# Mutations in a minibinder designed against peptide deformylase

Target, peptide deformylase: MIKPIVTSPLMLRAPGEDADPTDALDAQVGQDLLDTLEAHRHECVGMAANMIGVRKRIIVAVEGTRSLLMYNPEVLEGTGAYETEEGCLSLPGTRPCTRFRTIRVRYLDERGHERTGSFSGYMAQIIQHEVDHTNGILI

Starting binder: QPEEEWETMTREEALEALSKSPRGREARRLVEENPDFRDSRFRRSPDGAIFLFFGSIYILLAPQ

The two are predicted to dock like this:
């Protein structure tokens, strides 16, 4: 289902709970993220569950022509640190942060299988931003 | 939302502006490698910094 985008800083401050992709409710949140991202595909390439009002550690990001759904994403390592500024339209202004140019991410896929992916460039920066949201980091 | 009102730039305008500094040239290479970054994604802040917009998320490409 396509969901409204939440603009409340209060929702963004709360860390998400671990999710189980084989649980029907958590799987539905994943589907809602996919549907909501697709409806905004011309403007949006990444989304965390708290942006649709759900306090779960679930993100979606675009990889090429497909959407990648990640449950319990965790950045294992990163290389190529650089300073940048990021903003979220749910929060006023921008904030400085340090990001890695290349990252390795551990996550559960929508079938419940553990995966490790490598990401680089702005895809990597977007994933780091969304993982911060799942941890309740205001960015 | 002030950031939504920032000056939009075409992809070509953004790439040209990014060519003018060492930090901007690094960002330019990454933008060139990503053909999905269309005109609607680039904005210049009032301070002259260039940002890349991904819907509700936006990222600094080059400072003033």
């Amino acid at each position: 289902m396509i969901k409204p985008i939440v603009t409340s800083p209060l929702m963004l401050r709360a860390p998400g709970e671990d999710a189980d992709p084989t649980d029907a409710l958590d799987a539905q949140v994943g589907q809602d993220l996919l549907d909501t991202l697709e409806a905004h595909r011309h403007e949006c390439v990444g989304m965390a569950a708290n942006m649709i009002g759900v306090r779960k550690r679930i993100i979606v990001a675009v990889e090429g022509t497909r959407s990648l759904l990640m449950y319990n994403p965790e950045v294992l390592e990163g290389t190529g640190a650089y300073e940048t500024e990021e903003g979220c339209l749910s929060l006023p202004g921008t904030r400085p942060c340090t990001r890695f140019r290349t990252i390795r991410v551990r996550y559960l896929d929508e079938r419940g299988h553990e995966r490790t992916g490598s990401f680089s460039g702005y895809m990597a920066q977007i994933i780091q931003h969304e993982v911060d949201h799942t941890n309740g980091i205001l960015i | 939302q002030p950031e939504e009102e920032w000056e939009t730039m075409t992809r070509e305008e953004a790439l040209e502006a990014l060519s003018k500094s060492p930090r901007g040239r690094e960002a330019r290479r990454l933008v060139e490698e990503n053909p999905d970054f269309r005109d609607s994604r680039f904005r210049r802040s009032p301070d002259g910094a260039i940002f890349l917009f991904f819907g509700s998320i936006y990222i600094l490409l080059a400072p003033q």

Nothing was measured in the laboratory; all structures and effects were computed.

## 1. Tyr58Ala

Tyr58Ala was evaluated for its effect on binding, and the prediction was unfavorable. The binder's Tyr58 had paired its backbone with target Gly87, hydrogen-bonded to the Gly93 backbone and rested against Gly87, Cys88, Leu89 and Thr94. The variant could not be placed reliably, probably because a methyl group could not cover that surface.

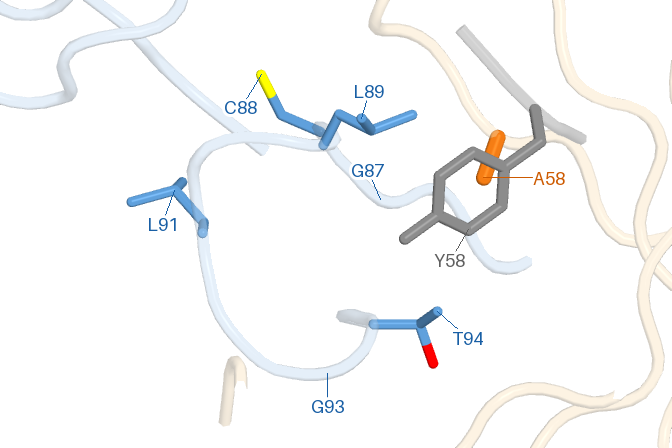
Tyr58Ala near target Gly87, Leu89, Gly93 and Thr94, with the old side chain gray, the new one orange and target residues blue. Only one of the repeated predictions is pictured each time, with dashes for its possible hydrogen bonds; the description keeps to bonds found in a majority of the models.

## 2. Glu4Ile/Phe53Leu

The Glu4Ile/Phe53Leu variant was predicted to associate less readily than the incumbent. Binder Glu4 had lain against target Leu89, while Phe53 only grazed target Glu43. No dependable binding mode emerged, and neither mutation could be singled out.

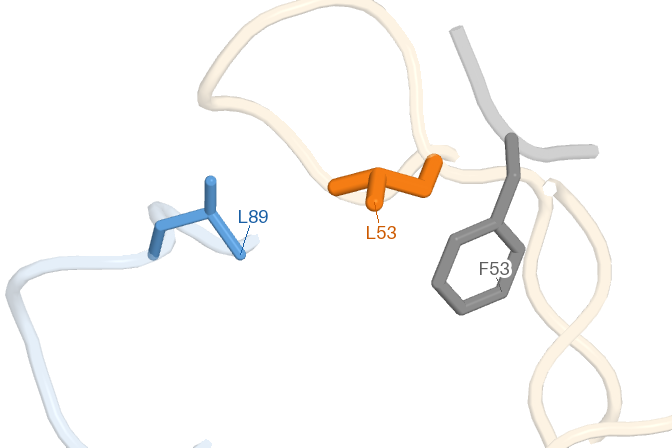
Phe53Leu, shown with target Leu89.

## 3. Gly55Phe/Ile59Gln

Gly55Phe/Ile59Gln was expected to compromise binding. The binder's loop residue Gly55 had formed a backbone hydrogen bond with target Glu43, and Ile59 had contacted target Gln125. The variant's placement was uncertain; either crowding in the loop or a polar group at position 59 could have been responsible.

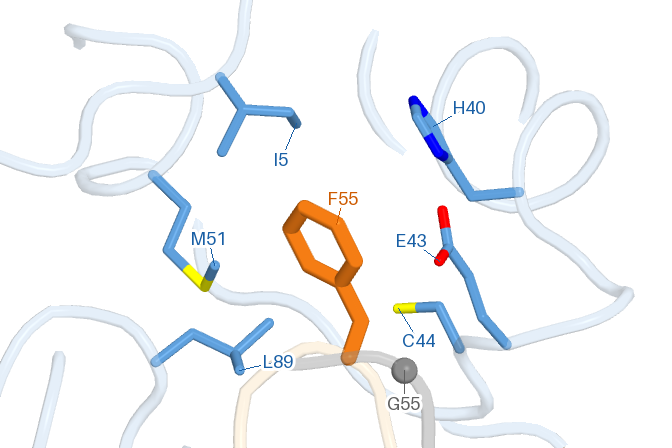
Gly55Phe near target Glu43, Cys44, Met51 and Leu89.

## 4. Tyr58Trp

The predicted effect of Tyr58Trp on binding was unfavorable, and no reliable complex was obtained. Tryptophan retained aromatic character but was bulkier and lacked a hydroxyl. Taken with the alanine result, this suggested that the surface around target Gly87 suited tyrosine's particular shape.

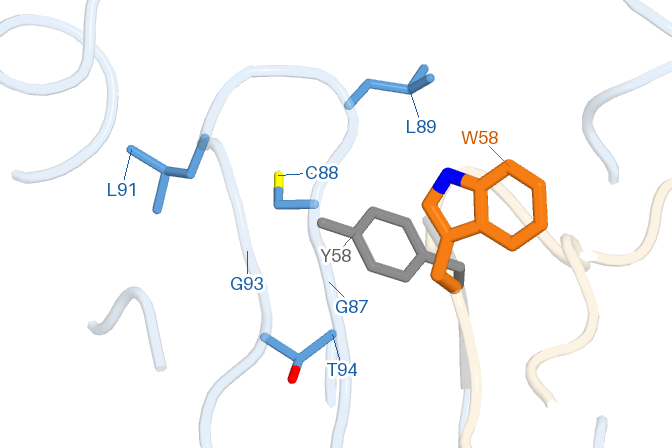
Tyr58Trp near target Gly87, Leu89, Gly93 and Thr94.

## 5. Phe51Asn

The Phe51Asn variant was computed to engage the target less readily than the incumbent. Phe51, on the binder's second strand, had rested against target Thr94. The variant's position was unresolved, plausibly because a small polar amide could not replace the ring's broad nonpolar face.

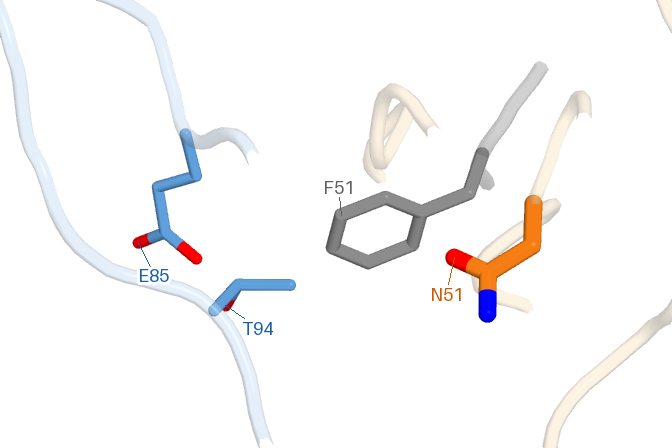
Phe51Asn near target Glu85 and Thr94.

## 6. Glu26Gly

Glu26Gly was expected to leave binding essentially untouched. The binder's second helix lost its salt bridge from Glu26 to target Arg101, and glycine made no lasting contact, although binder Leu30 newly touched target Gly121. The salt bridge appeared dispensable, and the starting design remained the incumbent.

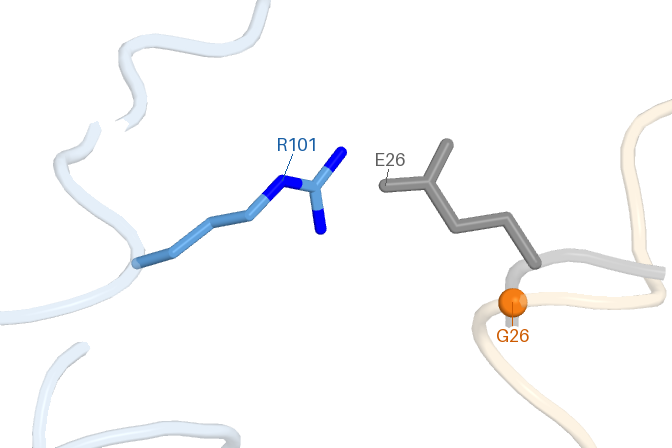
Glu26Gly near target Arg101.

## 7. Leu30His/Phe51Leu

Leu30His/Phe51Leu was assessed, and the prediction for binding was unfavorable. Binder Leu30 had leaned on target Tyr122, and Phe51 on target Thr94. The variant had no well-defined placement. Added polarity beside Tyr122 or loss of the ring at position 51 might have explained this.

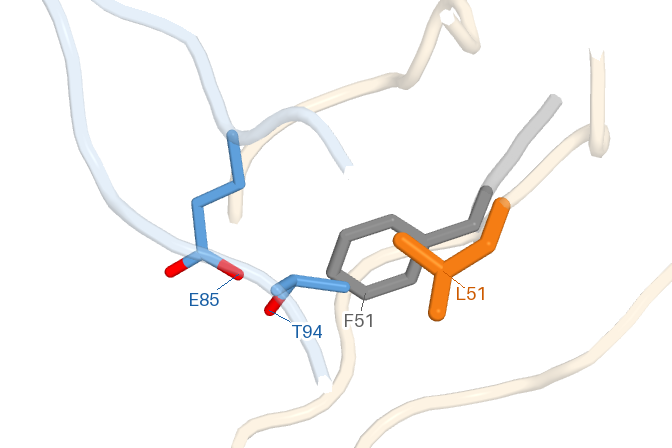
Phe51Leu near target Glu85 and Thr94.

## 8. Phe53Tyr

The Phe53Tyr variant was predicted to associate more readily than the incumbent, and replaced it. Where phenylalanine had only brushed target Glu43, tyrosine lay against it and formed a hydrogen bond, presumably through the added hydroxyl. Binder Trp6, Phe51 and Ser56 gained contacts with target Thr94, Glu85 and Gly46, respectively. Binder Glu3, Glu26 and Tyr58 lost theirs with Gly93, Arg101 and Cys88.

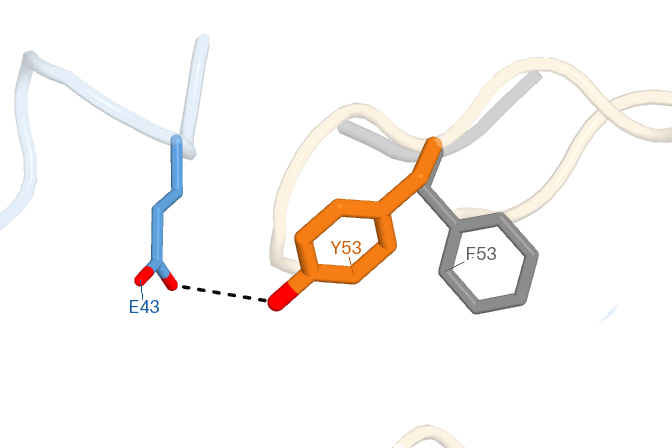
Phe53Tyr near target Glu43.

## 9. Ser56Asn

Ser56Asn was expected to improve binding and was carried forward alongside Tyr53. Like serine, asparagine in this binder loop hydrogen-bonded to target Glu130 and the backbones of Gly46 and Leu89, so its contacts did not explain the gain. Binder Pro2 reached target Pro92, while Gly55 lost its bond to target Glu43 and Ile57 left target Glu86.

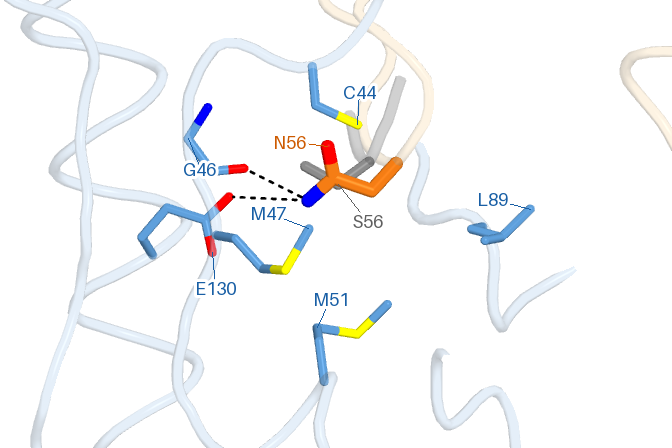
Ser56Asn near target Gly46, Met51, Leu89 and Glu130.

## 10. Ile57Leu

The prediction for Ile57Leu was strongly unfavorable to binding. Both residues touched target Ile126 and His129 from the binder's third strand. However, binder Asn56 lost its hydrogen bond to target Glu130, and Leu52 replaced Phe54 against target Tyr122. Isoleucine's β-branching may have held the strand and adjacent loop in a better arrangement.

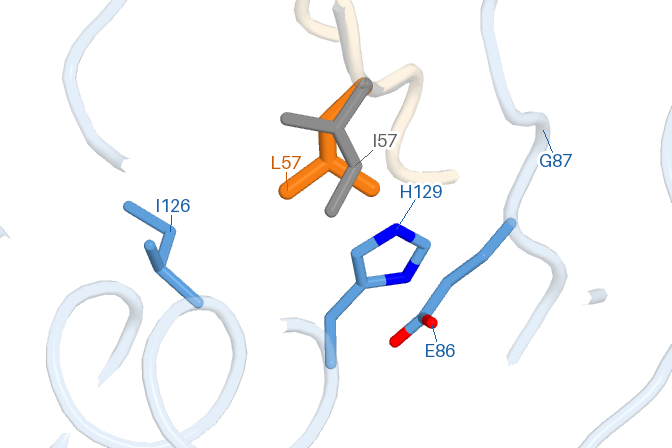
Ile57Leu near target Glu86, Gly87, Ile126 and His129.

## 11. Asp36Gln

The Asp36Gln variant was predicted to associate far less readily than the incumbent and could not be positioned with confidence. Asp36, in a binder loop, had made no persistent target contact, so the contacts offered no explanation. Its charge or shorter side chain may have mattered.

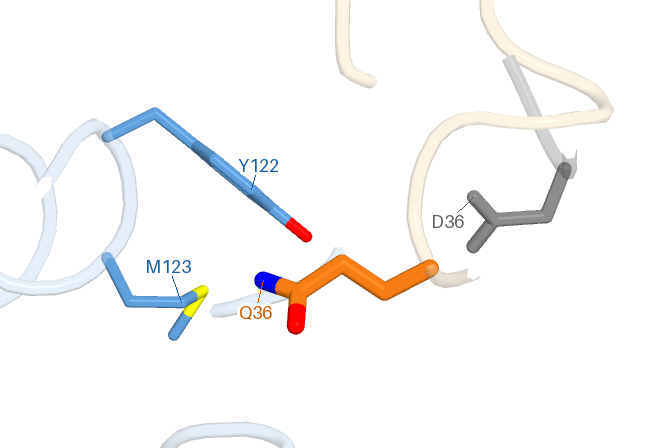
Asp36Gln, overlaid on the earlier design's pose, near target Tyr122 and Met123.

## 12. Tyr58Trp

Tyr58Trp, now in the Tyr53/Asn56 background, was expected to compromise binding severely. Here binder Tyr58 had contacted only target Gly87, through packing and backbone pairing. The variant again lacked a reliable placement, consistent with a poor fit for the larger ring.

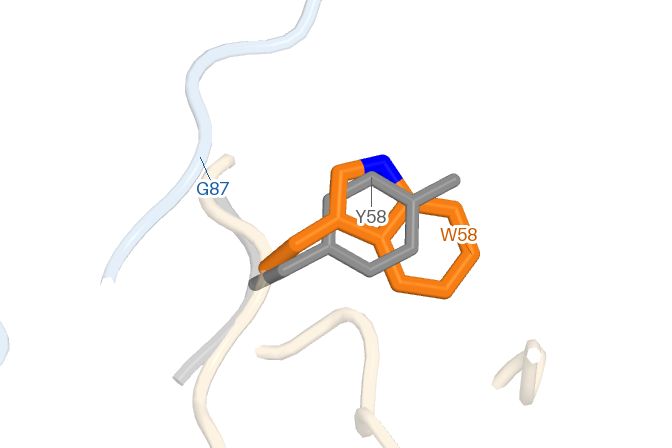
Tyr58Trp near target Gly87.

## 13. Phe54Trp/Ile59Thr

Phe54Trp/Ile59Thr was evaluated, and its predicted effect on binding was strongly unfavorable. Binder Phe54 had sat against target Val45, Tyr122 and Ile126, and Ile59 against target Glu86, Tyr122 and Gln125. No trustworthy complex emerged. Excess bulk at position 54, reduced nonpolar surface at 59, or both could have contributed.

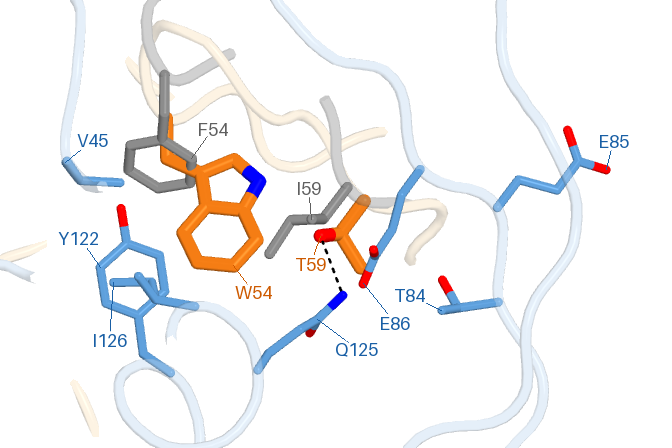
Phe54Trp/Ile59Thr near target Val45, Glu86, Tyr122, Gln125 and Ile126.

## 14. Ile59Met

The Ile59Met variant was computed to associate less readily than the incumbent. Methionine preserved the contacts with target Tyr122 and Gln125 but not Glu86. Hydrophobicity alone seemed insufficient, and isoleucine's compact, branched shape probably fitted better.

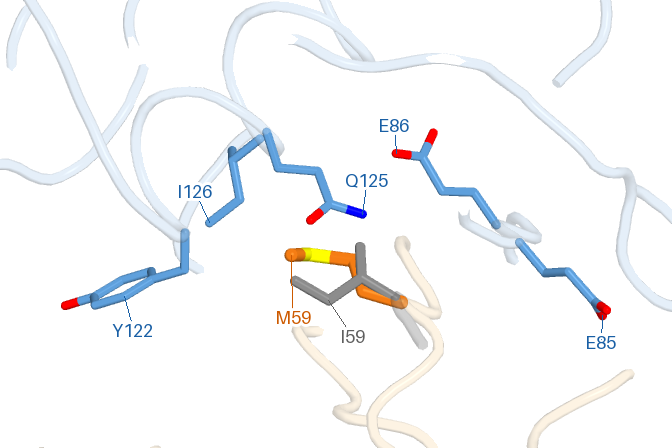
Ile59Met near target Glu86, Tyr122 and Gln125.

## 15. Arg41Tyr

Arg41Tyr was expected to impair binding greatly. Arg41, on the binder's first strand, had rested on target Glu43 and hydrogen-bonded to its backbone. Tyrosine instead bonded to the backbone of the target's own Arg41 and touched His42, Glu43 and Val45.

Binder Leu30 and Val31 gained contact with target Tyr122, but Pro2, Trp6 and Phe51 lost contacts, and binder Arg38 approached the like-charged target Arg41. That repulsion and the loss of a positive charge beside Glu43 may have outweighed the new packing.

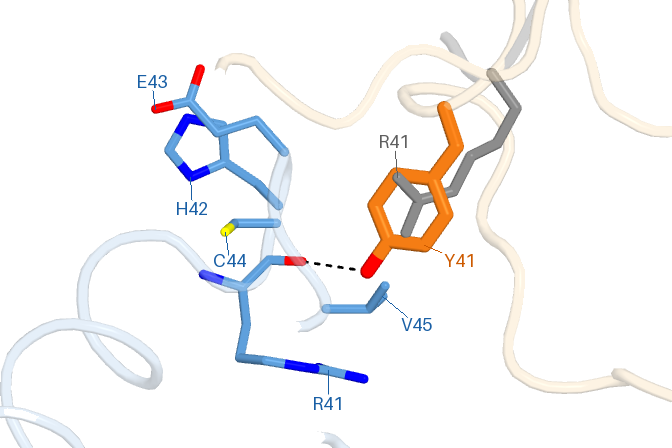
Arg41Tyr near target Arg41, His42, Glu43 and Val45.

## 16. Phe51Trp/Phe54Val

The prediction for Phe51Trp/Phe54Val was favorable to binding, and this variant became the incumbent. Trp51 kept the contacts with target Glu85 and Thr94, offering a broader ring, while Val54 retained target Val45 and Ile126 but not Tyr122.

The binder shifted: Glu3 and Arg23 gained hydrogen bonds to the backbones of target Gly93 and Glu83, Pro2 and Trp6 lost contacts, and Arg41 lost its bond to the target Glu43 backbone. Neither mutation was tested alone, so neither could be credited separately.

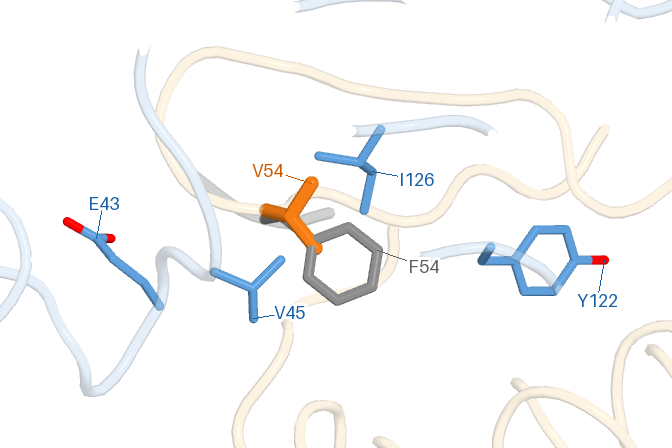
Phe54Val near target Glu43, Val45, Tyr122 and Ile126.

## Final design

The best design carried Phe51Trp/Phe53Tyr/Phe54Val/Ser56Asn. It had a confidently modelled interface and was predicted to bind far better than the starting design.

Final binder: QPEEEWETMTREEALEALSKSPRGREARRLVEENPDFRDSRFRRSPDGAIWLYVGNIYILLAPQ

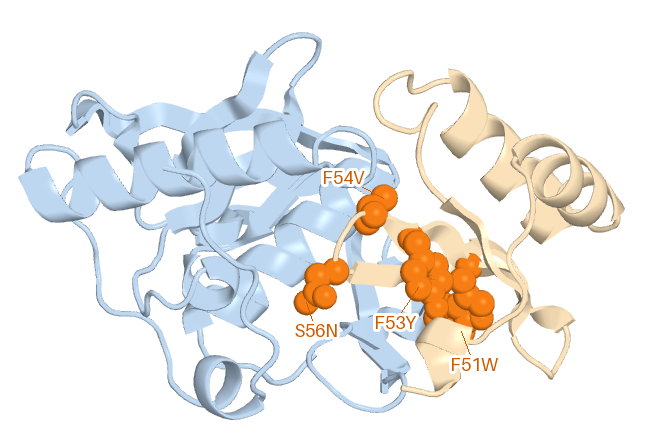
The final complex, with the target pale blue, the binder pale orange and side chains differing from the start as orange spheres.

## What the predictions favored

The modelled interface centered on backbone pairing of binder Asn56, Tyr58 and Leu60 with target Leu89, Gly87 and Glu85. Along this stretch, the predictions favored asparagine over serine at 56, β-branched isoleucine at 57 and 59, and tyrosine at 58. Binder Ala27, Leu30, Val31, Phe37, Ile59 and Leu61 formed a nonpolar cluster around target Tyr122.

An aromatic residue at binder position 51 appeared to suit target Glu85 and Thr94, and the tryptophan there was favored together with valine at 54, against target Val45 and Ile126. Tyrosine was preferred to phenylalanine at 53, although its bond to target Glu43 was absent from the final model. Charged residues at binder positions 36 and 41 seemed worth keeping: Asp36 ultimately formed a salt bridge with target Arg41, and binder Arg41 with target Glu43. The Glu26 salt bridge appeared optional.

The predictions argued against alanine or tryptophan at 58, leucine at 57, methionine at 59, asparagine at 51, glutamine at 36 and tyrosine at 41. Histidine at 30, bulky rings at 54 or 55 and polar residues at 59 were less certain liabilities, having appeared only in double mutants.